Side-chain replacements in a nanobody modelled against a DUF370 protein

The target, a DUF370 domain-containing protein from Eubacteriaceae, had the sequence: MLLHLGEDEMVLLKDIVAIINLEQDYIPKYTQEFLEIVEEKGLIKRISQNPKSFVLTEIDHKFFIYYSPISSSTLLKRMGFIDRLSQEELI

The starting binder, a nanobody (VHH) of 117 residues, had the sequence: QVQLVESGGGLVQAGGSLRLSCAASGITFSDFNMAWYRQDPGKQRALVARITWLKWLKYDDSVKGRFTISRDNAKNTVHLQMNSLKPEDTAVYYCNADDASRGLDYWGQGTQVTVSS

Modelled complex:
Amino acid sequence: MLLHLGEDEMVLLKDIVAIINLEQDYIPKYTQEFLEIVEEKGLIKRISQNPKSFVLTEIDHKFFIYYSPISSSTLLKRMGFIDRLSQEELI
Amino acid sequence: QVQLVESGGGLVQAGGSLRLSCAASGITFSDFNMAWYRQDPGKQRALVARITWLKWLKYDDSVKGRFTISRDNAKNTVHLQMNSLKPEDTAVYYCNADDASRGLDYWGQGTQVTVSS
């Protein structure tokens, strides 16, 4: 199952590690530090220069990072609709 | 050719203010984290303030509440507003642009700030 992240970027739901809301006025320091570390270690796709969400994926122990123009709430709604049939546990 | 050109340094009395500016060219500015570093004679450069490409802020504890970093992505500029200056703030200030995901790290020529008592 695929989640659309904006433009022509899609990711497998199973590969998603985290979705972070970037529309907040305040991003906690620990979240900022986490994103800095991941950016140093992973491949980044800036789908938008004004992203509404950060999507972290992991494939074969490699991080792939997407900065999406789609809000985290919209992505979660899309995941919830897709996942209703298949996902009853947190990863 | 990447260029970072600082301006706005000079001599100021303690308690005064300066505004440093850094004009960037030759980069996709909105992708870069921008920062101001200082260098004291015989020492390594130390972070003063940073504003990420997501506009998140980090300050050295010694300047919190006195200095403000800002960026203007439309003009490819980063600024450091330096208020309530102290003699201890005397240093050469450098503009830095980095994109760690690409291993890119660029530096300006530096601008002298001198705070007299």
């Amino acid at each position: 199952m695929l989640l659309h992240l904006g433009e022509d970027e899609m990711v497998l739901l199973k590969d998603i590690v985290a979705i972070i809301n970037l529309e907040q006025d305040y991003i906690p320091k620990y979240t900022q530090e986490f994103l800095e570390i991941v950016e140093e270690k992973g491949l980044i796709k800036r789908i938008s220069q004004n992203p509404k969400s950060f999507v972290l994926t992991e494939i074969d122990h490699k991080f792939f990072i997407y900065y999406s123009p789609i809000s985290s709430s919209t992505l979660l709604k899309r995941m919830g609709f897709i996942d209703r049939l298949s996902q009853e546990e947190l990863i | 050719q990447v260029q970072l050109v600082e301006s706005g340094g000079g001599l100021v009395q303690a308690g005064g203010s300066l505004r440093l500016s850094c004009a960037a060219s030759g980069i996709t500015f909105s992708d870069f984290n921008m920062a101001w570093y200082r260098q004291d004679p015989g020492k390594q450069r130390a972070l003063v303030a940073r504003i990420t490409w997501l506009k998140w802020l980090k300050y050295d504890d010694s300047v919190k509440g006195r200095f403000t970093i800002s960026r203007d992505n439309a003009k490819n500029t980063v600024h450091l507003q330096m208020n309530s200056l102290k003699p201890e703030d005397t240093a050469v200030y450098y503009c830095n642009a980095d994109d760690a995901s690409r291993g890119l790290d660029y530096w300006g020529q530096g601008t002298q700030v001198t705070v007299s008592s």

The site comprised target residues in helices (Q32, L35, E36, E39, E40), strands (I44, R46, Y67) and loops (L22, I27, G42, S48, Q49, N50, P51). Numbering runs sequentially along each chain, without an antibody scheme. All structures were predicted, and every binding outcome was computed from their interfaces rather than measured. Each step was made on, and compared with, the baseline, meaning the best design up to that point.

Step 1. The replacement D99→L in the binder's CDR3 was predicted to bind worse. The aspartate had formed a salt bridge with target R46, and the leucine variant could not be placed confidently on the target. Leucine branches much like aspartate but has no charge, so the loss probably reflected the removal of a partner for the arginine.

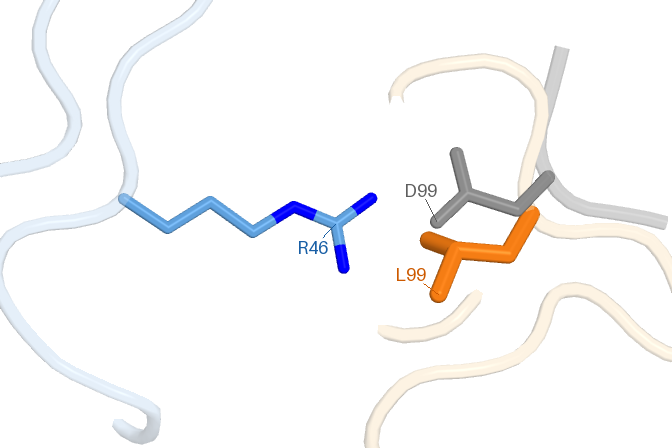
D99→L beside target R46, with the old side chain in gray, the new one in orange and target residues in blue. Throughout, dashed lines are the polar contacts of just the one model drawn; the description keeps to bonds found in a majority of the models.

Step 2. Combining D31→R in CDR1 with W53→N in CDR2 gave a large predicted loss. Binder D31 had rested against target R46 and hydrogen-bonded to Q49, while binder W53 had hydrogen-bonded to target E39 and lain against R46, P51 and Y67. No reliable complex emerged. Either a positive charge beside R46 or the removal of the broad indole ring could have been responsible.

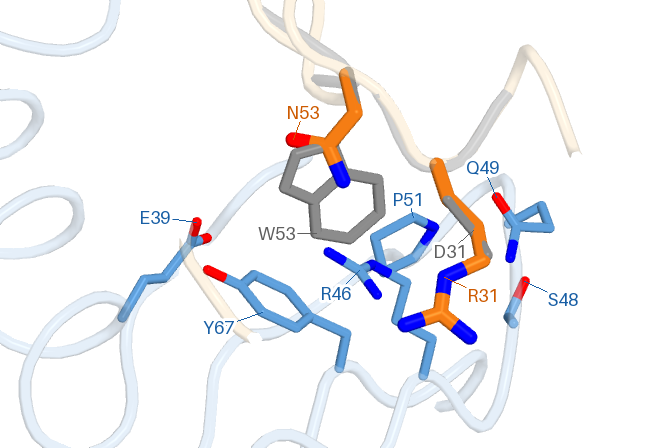
D31→R and W53→N, laid onto the earlier design's pose, with target E39, R46, S48, Q49, P51 and Y67.

Step 3. With L54→I in CDR2, the design ranked far worse. The leucine had sat against target P51 and Y67, whereas the variant's binding position was uncertain. The two side chains are isomers of similar hydrophobicity, which suggested that shape mattered here: isoleucine branches one carbon nearer the backbone.

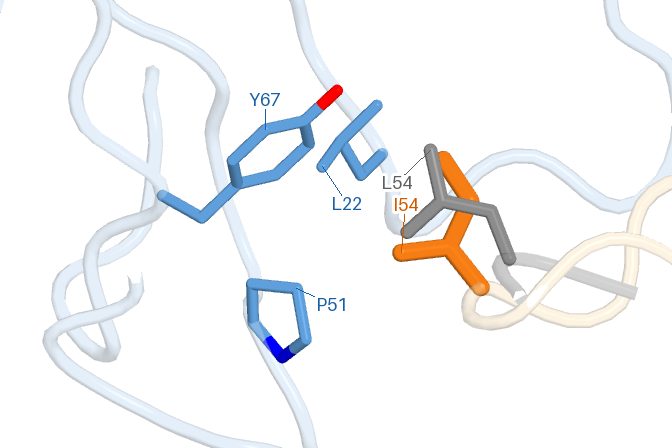
L54→I with target L22, P51 and Y67.

Step 4. R102→V in CDR3 was expected to reduce affinity. The binder's arginine had lain close to target R46, an apparently unfavorable pairing of positive charges, yet the valine variant yielded no dependable model of the complex. The contacts did not explain this result.

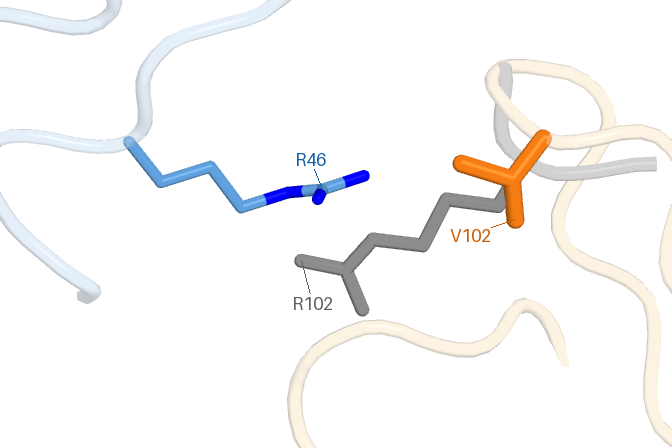
R102→V near target R46.

Step 5. The modelled interface deteriorated with D31→F. The aspartate had touched target R46 and hydrogen-bonded to Q49, and the variant could not be docked with confidence. An aromatic ring can stack on arginine, but phenylalanine lacks both the negative charge and the hydrogen-bonding oxygens that presumably suited this polar patch.

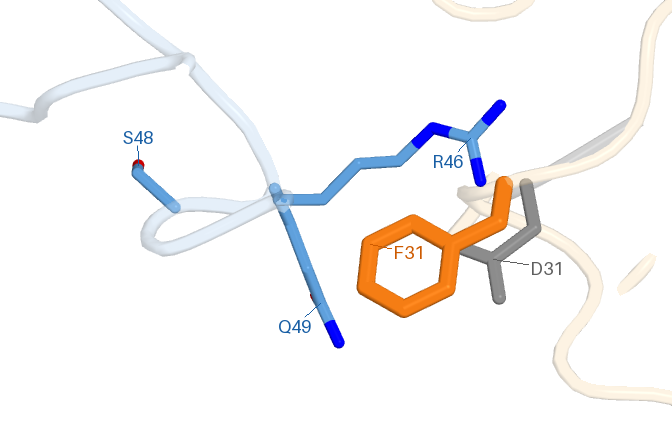
D31→F with target R46, S48 and Q49.

Step 6. L54→Y was predicted to bind much worse. The leucine's fit against target P51 and Y67 gave way to an unresolved binding mode. A rigid ring tipped with a hydroxyl may have been too bulky for the space. The starting design remained the baseline.

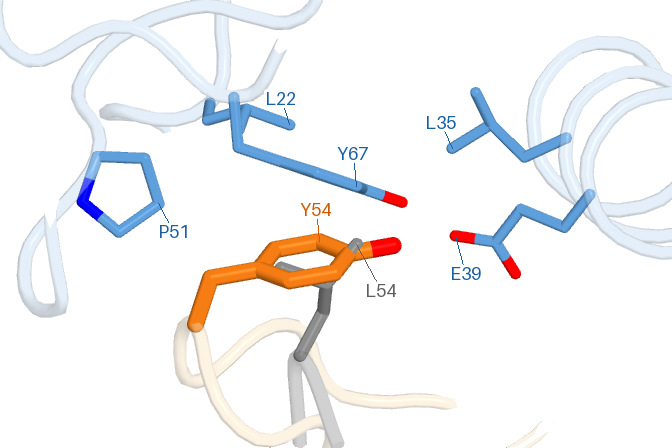
L54→Y with target L22, L35, E39, P51 and Y67.

Step 7. S30→P in CDR1 produced a predicted gain. The serine had only grazed target Q49, whereas the proline settled against it. The ring offered more nonpolar surface and, by restricting the backbone, may also have steadied the binder's loop. P30 was carried forward.

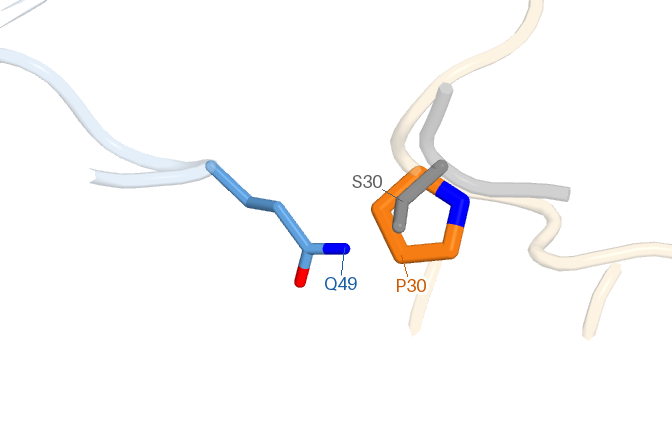
S30→P beside target Q49.

Step 8. The pair P30→L and L54→F ranked far below the new baseline. Binder P30 had contacted target Q49, and binder L54 had contacted target P51 and Y67; with both replaced, the model was too uncertain to assign contacts. The result resembled that for tyrosine at position 54, but the loss of the proline could also have contributed.

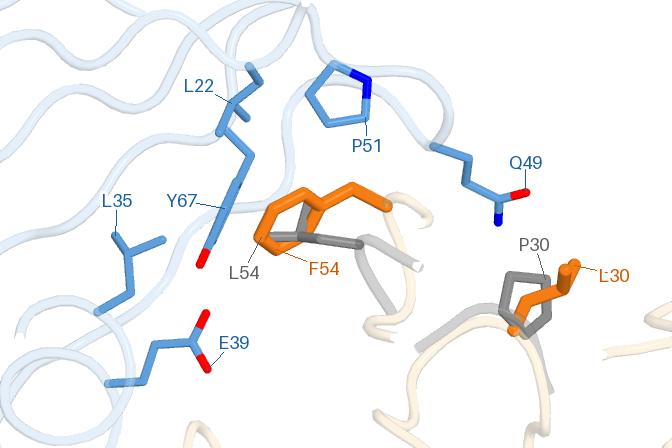
P30→L and L54→F with target L22, L35, E39, Q49, P51 and Y67.

Step 9. D31→E was expected to enhance affinity. Like the aspartate, the glutamate lay against target R46, made a backbone hydrogen bond to it and hydrogen-bonded to Q49, but it also packed against Q49. Its extra methylene apparently added reach while preserving the negative charge. Although binder W56 lost touch with target L22, E31 joined P30 in the baseline.

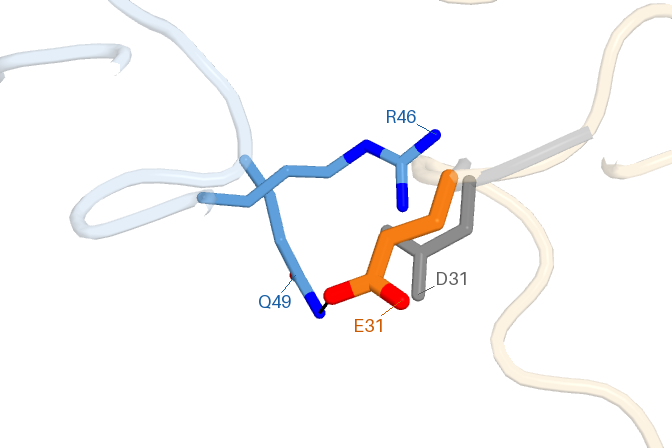
D31→E with target R46 and Q49.

Step 10. A100→K in CDR3 led to a large predicted loss. The lysine kept the alanine's contact with target E40 and added a salt bridge to it, and binder W56 regained target L22. However, binder P30 no longer rested on target Q49, nor binder E31 on target R46, and binder W53 lost its hydrogen bond to target E39. Accommodating the long side chain may have shifted the nanobody, costing more than the ion pair supplied.

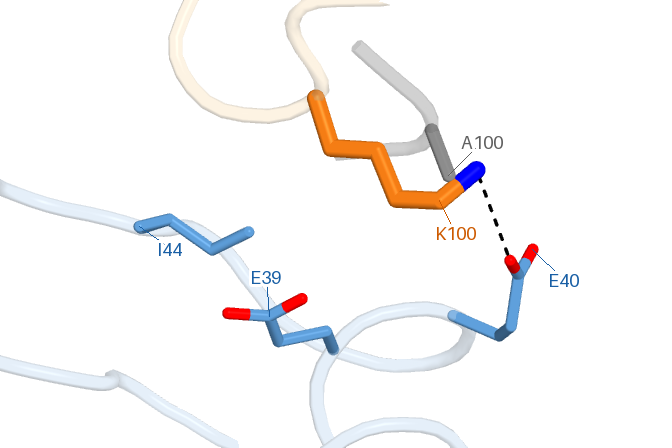
A100→K with target E39, E40 and I44.

Step 11. With D99→E, the modelled interface deteriorated sharply. The salt bridge to target R46 survived, but the damage appeared at nearby binder S101, which lost its backbone-to-backbone hydrogen bond and packing with target E39, as well as its hydrogen bond to R46. The longer acid probably displaced CDR3 in reaching the same arginine, so the extension favored at position 31 did not transfer here.

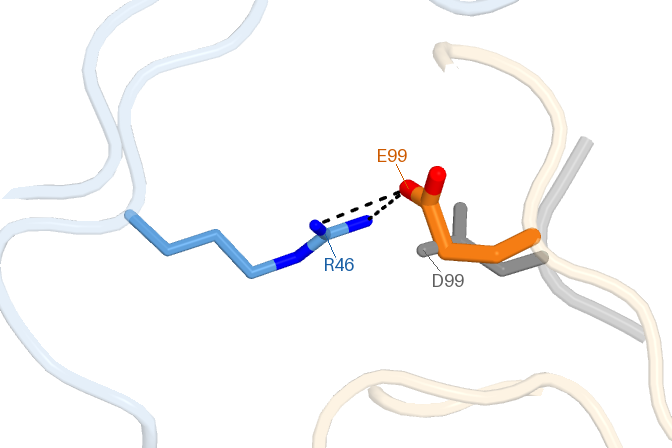
D99→E beside target R46.

Step 12. L54→R together with D99→N was predicted to bind far worse, and no trustworthy arrangement of the complex was found. The first replacement put a long, charged side chain where leucine had met target P51 and Y67. The second neutralized the salt-bridge partner of target R46 while keeping its size. Either was a plausible cause.

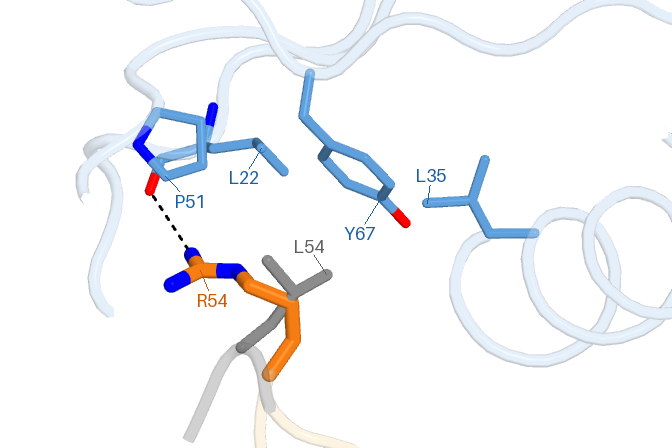
L54→R with target L22, L35, P51 and Y67.

Step 13. W56→F in CDR2, paired with S101→T in CDR3, ranked much worse. The phenylalanine retained the tryptophan's contacts with target I27, Q32 and L35. The threonine still touched target I44 but lacked the serine's backbone hydrogen bond and packing with E39 and its hydrogen bond to R46. Binder A100 also parted from target E40. The losses clustered in CDR3, hinting at crowding by threonine's extra methyl group, although neither replacement was tested alone.

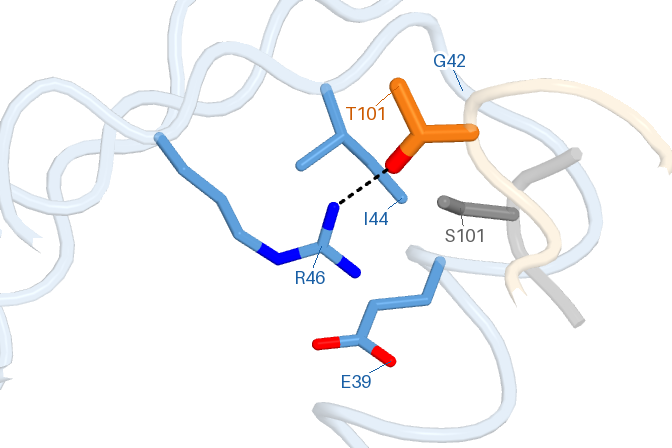
S101→T with target E39, G42, I44 and R46.

Step 14. T28→I in CDR1, paired with W56→F, was predicted to bind better. The threonine had made no consistent target contact, and the isoleucine only brushed target Q49. Binder F56 again met target I27, Q32 and L35, so a smaller ring appeared sufficient for this largely nonpolar patch, adding to the suspicion of S101→T in step 13. These modest contact changes did not account for the gain, which could not be assigned to either replacement. Both were carried forward.

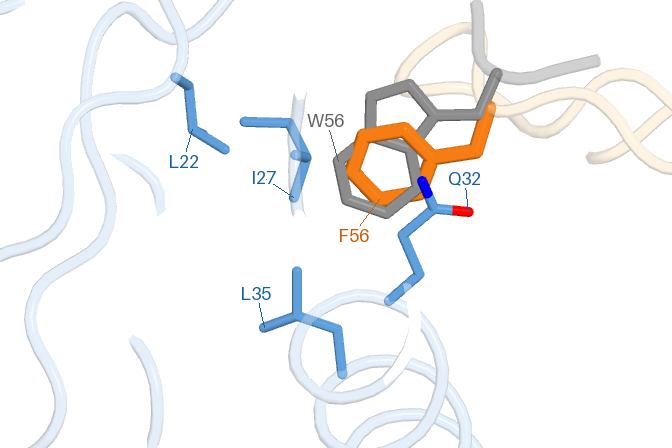
W56→F with target L22, I27, Q32 and L35.

Step 15. E31→L was expected to reduce affinity greatly. In this baseline, the glutamate formed a salt bridge with target R46, besides hydrogen bonding and packing with R46 and Q49. The leucine variant had no well-defined placement. As with phenylalanine earlier, nonpolar bulk seemed a poor substitute for a carboxylate.

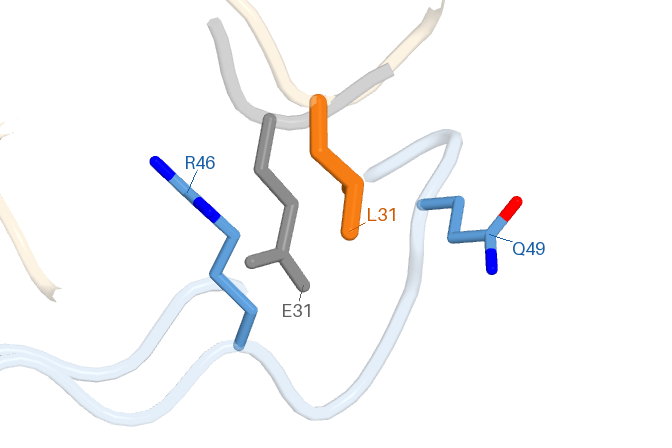
E31→L with target R46 and Q49.

Step 16. L54→V ranked worse. The valine still met target P51 and Y67, and binder F56 gained a contact with target L22, so no lost contact explained the outcome. The shorter side chain may have filled the space less snugly, consistent with the preference for leucine's shape suggested by the other variants here.

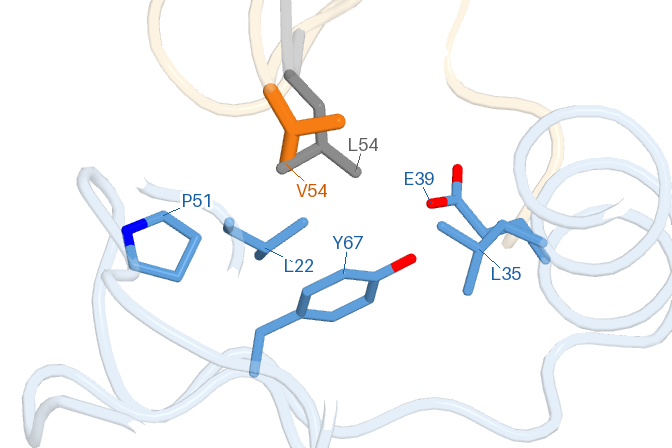
L54→V with target L22, L35, E39, P51 and Y67.

The best design was that of step 14, carrying T28→I, S30→P, D31→E and W56→F. It ranked far better than the start, and its interface was predicted with confidence.

Its sequence was: QVQLVESGGGLVQAGGSLRLSCAASGIIFPEFNMAWYRQDPGKQRALVARITWLKFLKYDDSVKGRFTISRDNAKNTVHLQMNSLKPEDTAVYYCNADDASRGLDYWGQGTQVTVSS

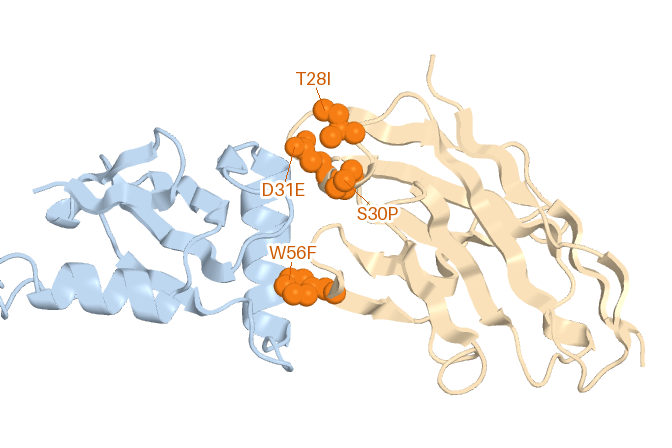
The whole final complex, with the target in pale blue, the binder in pale orange and side chains that differ from the start as orange spheres.

Overall, the predictions favored a binder that met target R46 with acids of the appropriate length: glutamate at position 31 and aspartate at 99. Beside target Q49, they favored proline at binder position 30. Target P51 and Y67 were covered by binder L54, preferred over every alternative tried, and by binder W53, which also engaged target E39, R46 and Q49 but was never replaced alone. Either tested aromatic at binder position 56 could cover target I27, Q32 and L35. In CDR3, the small A100 and S101 appeared to suit the surface formed by target E39, E40 and I44.

The predictions argued against nonpolar side chains at binder positions 31 and 99, changes of shape at 54, and added bulk at 99 to 101. They also favored keeping binder R102 over valine, despite the like charge nearby. A new salt bridge to target E40 was not worth disturbing the modelled contacts around E39, R46 and Q49.